# Substitutions in an antibody Fv against a DUF190 domain-containing protein

A helical glutamate stood out on the surface of the target, a DUF190 domain-containing protein: in the starting complex, loops from both antibody chains converged on it. All structures and effects on binding described here were computed, and none has been tested by experiment.

Target sequence: MRVSLLVFRLPSGTPNAEVGKFVKKLYGQATSSWGGKYTYRRPGLLDGVPHRKLLRGVVIVQRKDLAKVLAFLGEWKALVEVREIRPTVEDLQFLEKEPSAHGGGW

Starting Fv: VH: EVQLVQSGAEVKKPGSSVKVSCKASGYTFRNYVISWVRQAPGQGLEWMGVIIIKYDATNYAQKFQGRVTITADESTSTAYMELSSLRSEDTAVYYCARGGGPTGFDPLYWGQGTLVTVSS VL: NFMLTQPHSVSESPGKTVTISCTRSSGSITDATVQWYQQRPGSAPTTVIYENSKRFSGVPDRFSGSIDSSSNSASLTISGLKTEDEADYYCQSLDYSTLSLVFGGGTKLTVL

Structure prediction before any mutation:
Amino acid sequence: MRVSLLVFRLPSGTPNAEVGKFVKKLYGQATSSWGGKYTYRRPGLLDGVPHRKLLRGVVIVQRKDLAKVLAFLGEWKALVEVREIRPTVEDLQFLEKEPSAHGGGW
Amino acid sequence: EVQLVQSGAEVKKPGSSVKVSCKASGYTFRNYVISWVRQAPGQGLEWMGVIIIKYDATNYAQKFQGRVTITADESTSTAYMELSSLRSEDTAVYYCARGGGPTGFDPLYWGQGTLVTVSS
Amino acid sequence: NFMLTQPHSVSESPGKTVTISCTRSSGSITDATVQWYQQRPGSAPTTVIYENSKRFSGVPDRFSGSIDSSSNSASLTISGLKTEDEADYYCQSLDYSTLSLVFGGGTKLTVL
């Protein structure tokens, strides 16, 4: 399995509201209704991609999924660095998990 | 000064392959993506695939998966699109297009187009 | 995966204003940016609008782009129509689910 590490951030000066939208669209968002009695999750891009989030802005994916994540980051004009890495056993466990299917029909 | 100059028109028989070139100039080639888009006579624009040259990462439209190969040669600043197992419905003008950055897919600059005619 | 629907043709007189719509079939028009391309007969497409509303280099300011979230659509507006504006116009957006560029079907603009 070929594995890529992505390190990324939005450009300096990006408004906080836009940063918030980016984070939600990339990582997904937990939402609640009825005063928090019911919770569900709006999926982000990475919910459909086998990945490991090491930190905000630091993600590991399989090489075959790299173009998808890069296209999203490029639409938001993110500054990105990519490296091919030798994965640990723990990294492989995250990457071999099936992506979440909780897309809520949206 | 950004220019994308494509190879000349080709006439091909069904079952053969075609390889179209796209020579880039006026910018740092590896810092921008190249997409390939075709247009059949009297029809609209149809995306075929993309290469993110900086990372040698490709993605193809499902319709062309298994028949299309997109490559780039950084030493000549040239992208290539090869389409195999040609059929008459592959008759079209083929365009290369450059995006807005290293991973910006949306076309901003277009090549002049290459007519590929597939006939028996 | 979604479609972008444009009117097949529009026409208007020189000096007038025309608006070309681009409606997204599923998901939100705001999920990705919208681009607009002009294609004159026998020529390659050229970029008119990118990132929803930005004019590409050399494009006159009588061309403008906009987004309407309530109708889930984008629009290209051309004011002060000139005969050289007669062309096909395509909208385009990126579909992240398939990583595909989606083009509208195109609109033939006739200037009479």
């Amino acid at each position: 399995m070929r594995v890529s590490l992505l390190v990324f951030r939005l450009p300096s000066g990006t408004p906080n509201a836009e940063v918030g939208k980016f984070v939600k669209k990339l990582y997904g968002q937990a939402t609640s209704s009825w005063g928090g009695k019911y919770t569900y999750r709006r999926p982000g891009l990475l919910d459909g991609v086998p990945h490991r989030k090491l930190l905000r802005g630091v993600v590991i994916v399989q090489r075959k999924d790299l173009a998808k994540v890069l296209a999203f980051l490029g639409e938001w004009k993110a500054l990105v660095e990519v490296r091919e890495i030798r994965p640990t056993v723990e990294d492989l466990q995250f990457l071999e998990k099936e992506p979440s299917a909780h897309g809520g029909g949206w | 000064e950004v220019q994308l100059v494509q190879s000349g028109a080709e006439v091909k028989k069904p079952g053969s392959s075609v390889k179209v070139s796209c020579k880039a100039s006026g910018y740092t080639f590896r810092n921008y993506v190249i997409s390939w888009v075709r247009q059949a006579p009297g029809q609209g624009l149809e995306w075929m695939g993309v290469i993110i040259i900086k990372y040698d990462a490709t993605n193809y439209a499902q319709k062309f998966q298994g028949r299309v190969t997109i490559t780039a040669d950084e030493s000549t600043s040239t992208a290539y699109m090869e389409l195999s197992s040609l059929r008459s419905e592959d008759t079209a003008v083929y365009y290369c297009a450059r995006g807005g950055g290293p991973t910006g897919f949306d076309p901003l600059y277009w090549g002049q187009g290459t007519l590929v005619t597939v006939s028996s | 995966n979604f479609m972008l629907t444009q009117p097949h043709s529009v026409s208007e007189s020189p000096g007038k204003t025309v608006t070309i719509s681009c409606t997204r079939s599923s998901g939100s028009i705001t999920d990705a940016t919208v681009q607009w391309y002009q294609q004159r007969p026998g020529s390659a497409p050229t970029t008119v609008i990118y990132e929803n509303s930005k004019r590409f280099s050399g494009v006159p300011d009588r061309f403008s782009g906009s987004i309407d979230s309530s109708s889930n659509s984008a629009s290209l507006t051309i004011s002060g129509l000139k005969t050289e504006d007669e062309a096909d116009y395509y909208c385009q957006s990126l579909d992240y689910s398939t990583l595909s560029l989606v083009f509208g079907g195109g609109t033939k603009l006739t200037v009479l």

HC and LC mark heavy- and light-chain residues, numbered sequentially along each chain; unprefixed residues belong to the target. Each variant was compared with the template, the best design up to that point.

Initially, HC CDR2 lay against R63, A67, L70 and V82, and HC CDR3 met L70, A71 and G74. LC CDR3 covered A71, F72 and the glutamate, E75. Salt bridges joined LC D31 to K25 and LC E51 to K77.

## Variant 1: HC T103N, LC T33R and LC Y96N

Together, these substitutions were predicted to leave binding about the same. HC N103 lost the threonine's hydrogen bonds to the L70 and G74 backbone. LC R33 kept a main-chain bond to E75 but brought positive charge near K77. LC Y96 had touched L45, A71, F72 and E75, whereas asparagine retained only F72. A new contact between HC Y55 and L66 hardly explained why these losses were tolerated.

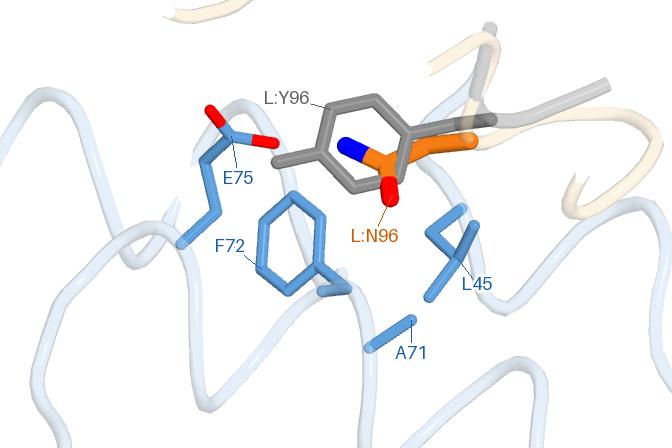
LC Y96N near L45, A71, F72 and E75, with the old side chain gray, the new one orange and target residues blue. Throughout, dashed lines are the polar contacts of just the one model drawn; the text counts only contacts that most of the models share.

## Variant 2: HC T103M

Methionine made no appreciable difference to predicted binding. It gave up the threonine's hydrogen bonds, stayed against L70 and reached V80, so added nonpolar contact may have offset the polar loss.

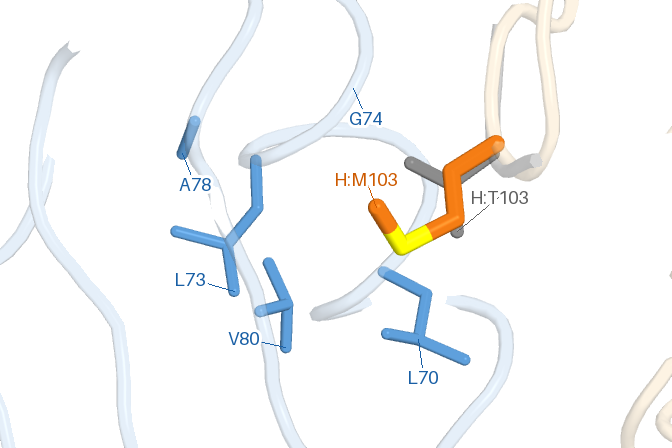
HC T103M beside L70, L73, G74 and V80.

## Variant 3: HC Y55F, LC D31P and LC L94I

This combination was predicted to impair binding. No reliable complex emerged, leaving the new contacts unknown. Proline could not preserve the LC D31 salt bridge to K25, and phenylalanine removed the hydroxyl from HC Y55, which had rested on L70 and V82. LC L94 had only grazed A71 and E75. No substitution could be blamed individually.

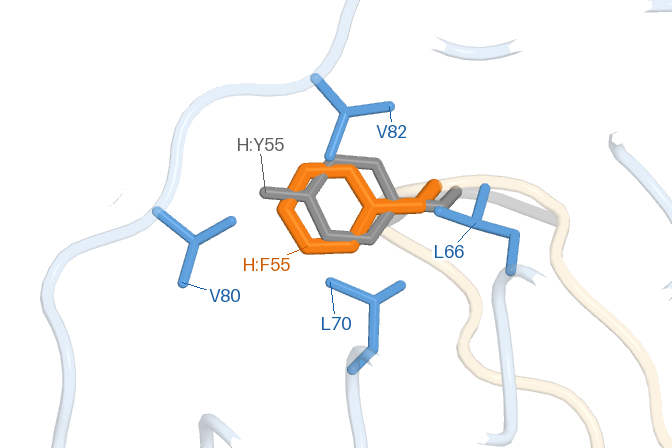
HC Y55F with L66, L70, V80 and V82.

## Variant 4: HC Y55L, HC F105E and LC Y96H

Binding was predicted to be severely impaired, and the Fv could not be placed with confidence. Three large aromatic residues that had lain against the target were replaced at once. Glutamate at HC 105 may also have been a poor partner for the nonpolar A71.

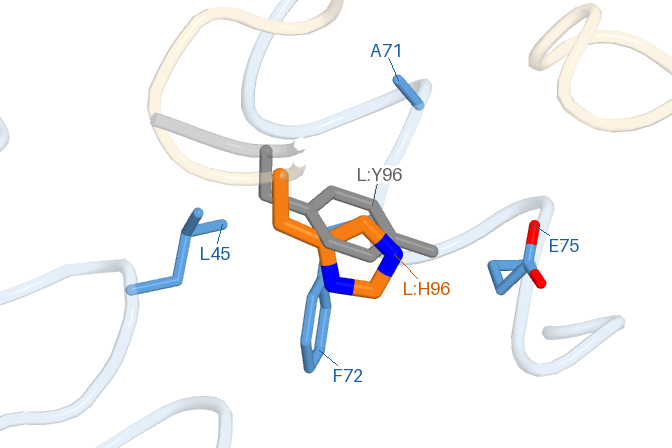
LC Y96H, superimposed on the template's pose, near L45, A71, F72 and E75.

## Variant 5: LC Y96T

Predicted binding was essentially unchanged. Threonine only brushed L45 and F72 and lost the tyrosine's hydrogen bond to E75. Some neighboring contacts also disappeared, but LC A32 and LC L94 settled against E75 and LC L99 reached F72, perhaps compensating.

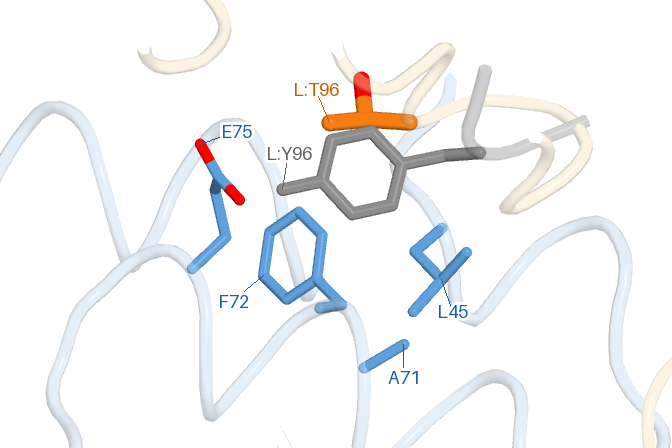
LC Y96T facing L45, A71, F72 and E75.

## Variant 6: HC Y55V, HC D106Y and LC Y96N

These substitutions were predicted to impair binding. Tyrosine at HC 106 removed a negative charge close to E75, but the rings at HC 55 and LC 96 were lost, and the modeled arrangement was too uncertain to interpret. Because LC Y96N had been tolerated in variant 1, suspicion fell tentatively on the heavy-chain changes.

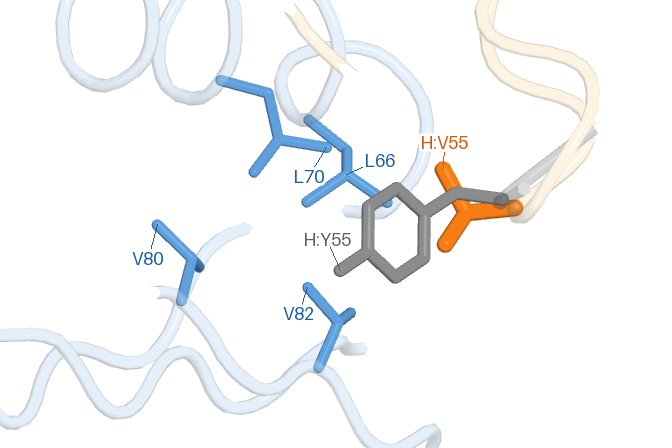
HC Y55V beside L66, L70, V80 and V82.

## Variant 7: HC A57V

This single substitution was predicted to improve binding greatly. Both alanine and valine rested on A67, so no new partner accounted for the gain. Valine's two extra methyl groups may have filled the space beside this small helical residue more snugly. The variant became the template.

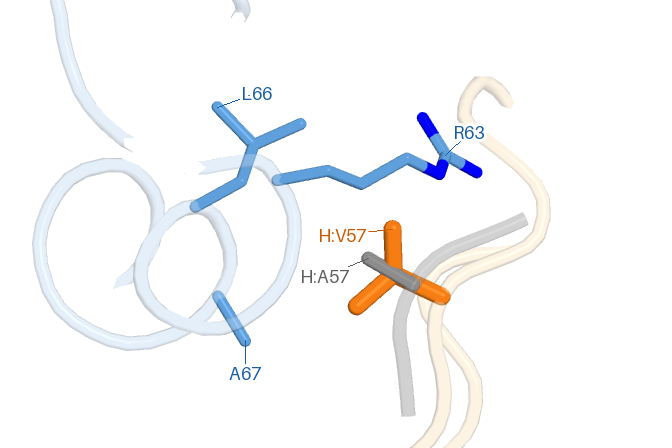
HC A57V next to R63, L66 and A67.

## Variant 8: HC F105L

With leucine at HC 105, predicted binding stayed level, and the template was retained. Leucine contacted A71 as phenylalanine had, suggesting that this nonpolar contact did not require a ring.

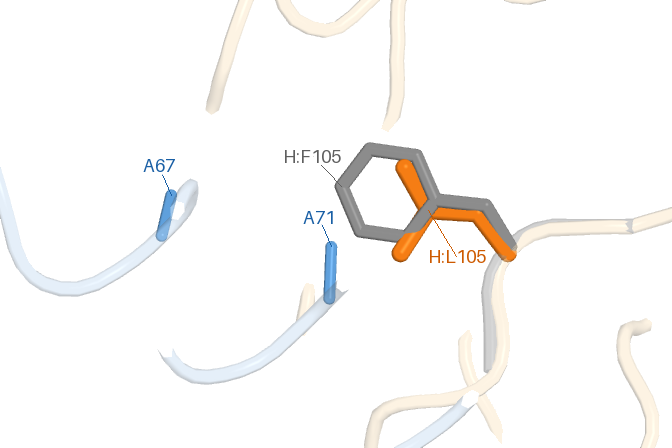
HC F105L opposite A67 and A71.

## Variant 9: LC Y96V

Valine was predicted to impair binding sharply. It kept F72 but lost L45, A71 and the hydrogen bond to E75, while HC T103 lost its bonds to the L70 and G74 backbone. Similar losses had been tolerated in variant 1, on the earlier template, so contacts alone did not explain the size of the effect.

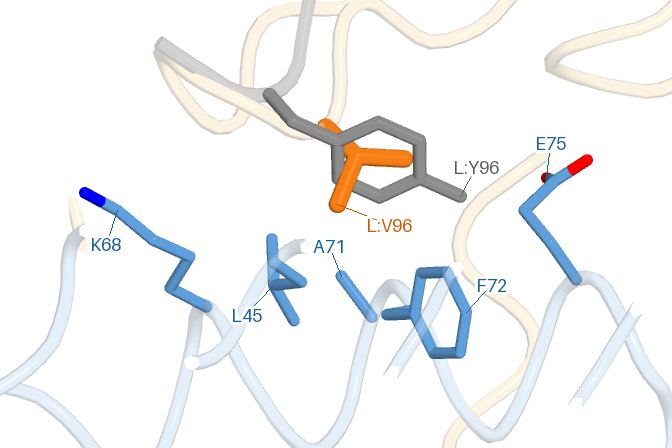
LC Y96V among L45, K68, A71, F72 and E75.

## Variant 10: LC T30D, LC Y96F and LC S97D

The set was predicted to improve binding, and all three substitutions were carried forward. LC F96 gave up the hydrogen bond to E75 but lay against that residue as well as L45, A71 and F72. LC D30 and LC D97, like their predecessors, only skirted K25 and K68, respectively. Longer-range attraction to these lysines may have helped, although the individual contributions could not be separated.

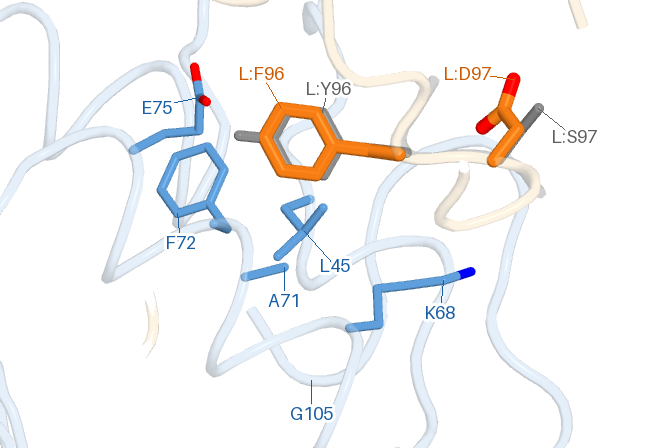
LC Y96F and LC S97D with L45, K68, A71, F72 and E75.

## Variant 11: LC L99A

Shortening this leucine was predicted to improve binding. Alanine still touched A67 and K68. Elsewhere, HC V57 gained contact with L66, HC N59 with A67 and LC T33 with E75, while packing was lost between HC Y55 and L70, LC E51 and K77, and LC L94 and E75. The smaller side chain may have let the Fv seat more comfortably on the helix. This design became the template.

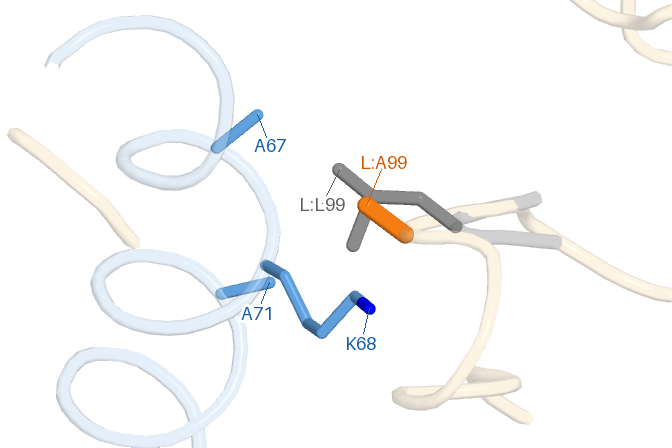
LC L99A beside A67, K68 and A71.

## Variant 12: HC T103I, HC D106N and LC F96L

No clear change in binding was predicted, and the template stood. HC I103 exchanged hydrogen bonds for broader packing across L70, L73, G74 and V80. HC N106 replaced a like-charge approach to E75 with a hydrogen bond, while LC L96 kept A71 and F72 but lost E75. Gains and losses may have canceled.

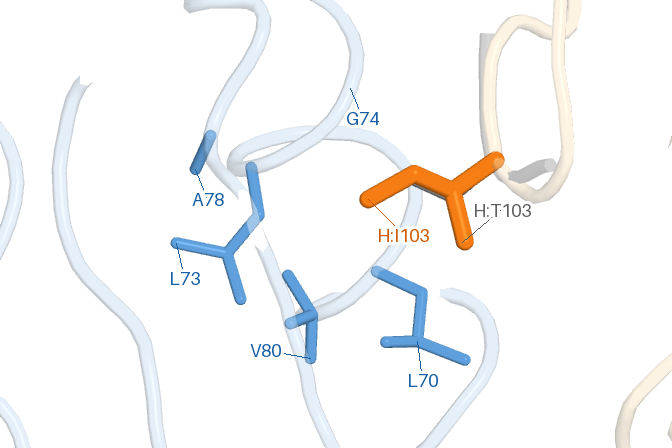
HC T103I near L70, L73, G74 and V80.

## Variant 13: HC I52L, HC T103I and HC G104S

This variant was predicted to bind about as well as the template and was not adopted. HC L52 preserved the contact with L70, and HC S104, like glycine, scarcely reached G74. HC I103 again spread over L70, L73, G74 and V80, consistent with an even trade of hydrogen bonding for packing.

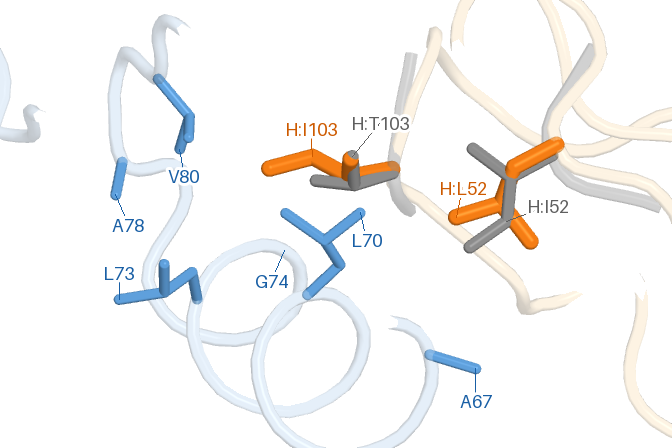
HC T103I and HC I52L with A67, L70, L73, G74 and V80.

## Variant 14: HC F105W, LC L94F and LC F96M

The prediction was for impaired binding. HC W105 extended from A71 to A67, LC F94 stayed on A71, and LC M96 lost A71 while keeping F72 and E75. HC T103 also lost its bond to L70, and LC A99 its contact with A67. Two enlarged side chains may have crowded A71, though neither was tested alone.

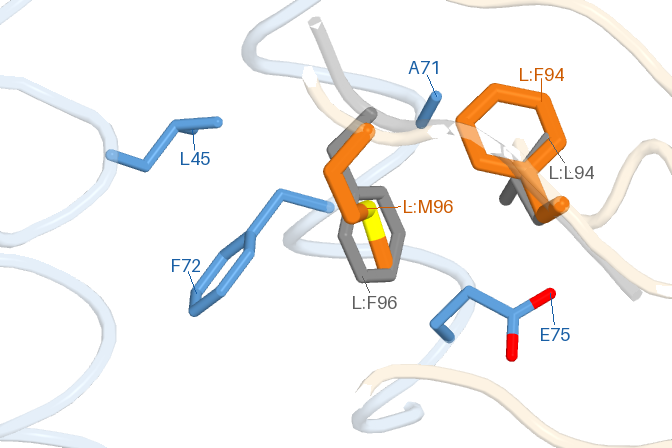
LC F96M and LC L94F near L45, A71, F72 and E75.

## Variant 15: HC G104S

Serine alone left predicted binding much as it was. It formed a hydrogen bond to the backbone of G74, which glycine had hardly touched. The cost of removing water from the hydroxyl may have absorbed any benefit.

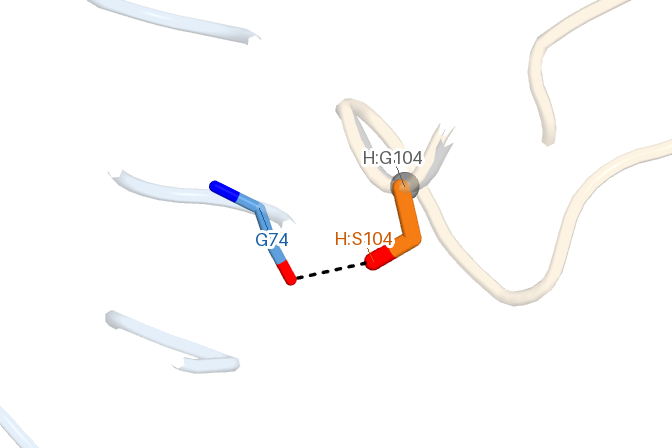
HC G104S next to G74.

## What the target wants from a binder

The best design was variant 11, carrying HC A57V with LC T30D, Y96F, S97D and L99A. It was predicted to bind far better than the starting Fv, and its interface was modeled with confidence.

Final Fv: VH: EVQLVQSGAEVKKPGSSVKVSCKASGYTFRNYVISWVRQAPGQGLEWMGVIIIKYDVTNYAQKFQGRVTITADESTSTAYMELSSLRSEDTAVYYCARGGGPTGFDPLYWGQGTLVTVSS VL: NFMLTQPHSVSESPGKTVTISCTRSSGSIDDATVQWYQQRPGSAPTTVIYENSKRFSGVPDRFSGSIDSSSNSASLTISGLKTEDEADYYCQSLDFDTASLVFGGGTKLTVL

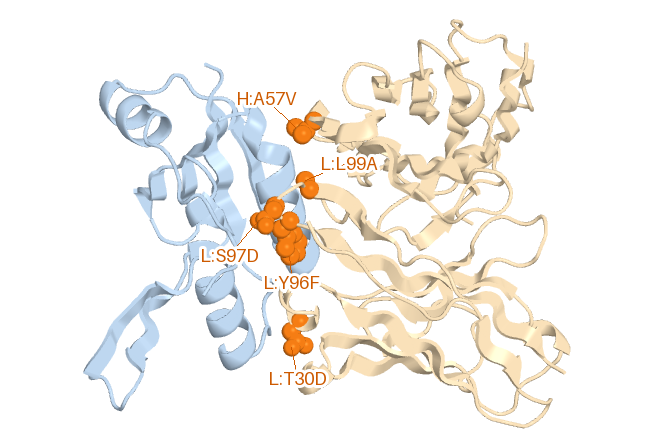
The final complex, with the target pale blue, the Fv pale orange and side chains that differ from the start as orange spheres.

The predictions favored closely fitted nonpolar side chains along the target helix from L66 to E75. The clearest preferences were valine at HC 57 and alanine at LC 99, both against A67. Phenylalanine at LC 96 was favored in company with aspartates at LC 30 and LC 97, near target lysines. The best design also retained HC I52 on L70, HC Y55 on V82 with a hydrogen bond to the V80 backbone, and the salt bridges from LC D31 and LC E51.

HC 103 accepted either polar or hydrophobic side chains, and HC 105 either phenylalanine or leucine. An extra hydrogen bond did not by itself improve predicted binding. The predictions argued against valine at LC 96 and, less certainly because the substitutions came in groups, against replacing HC Y55 or LC D31 and against adding charge or bulk around A71.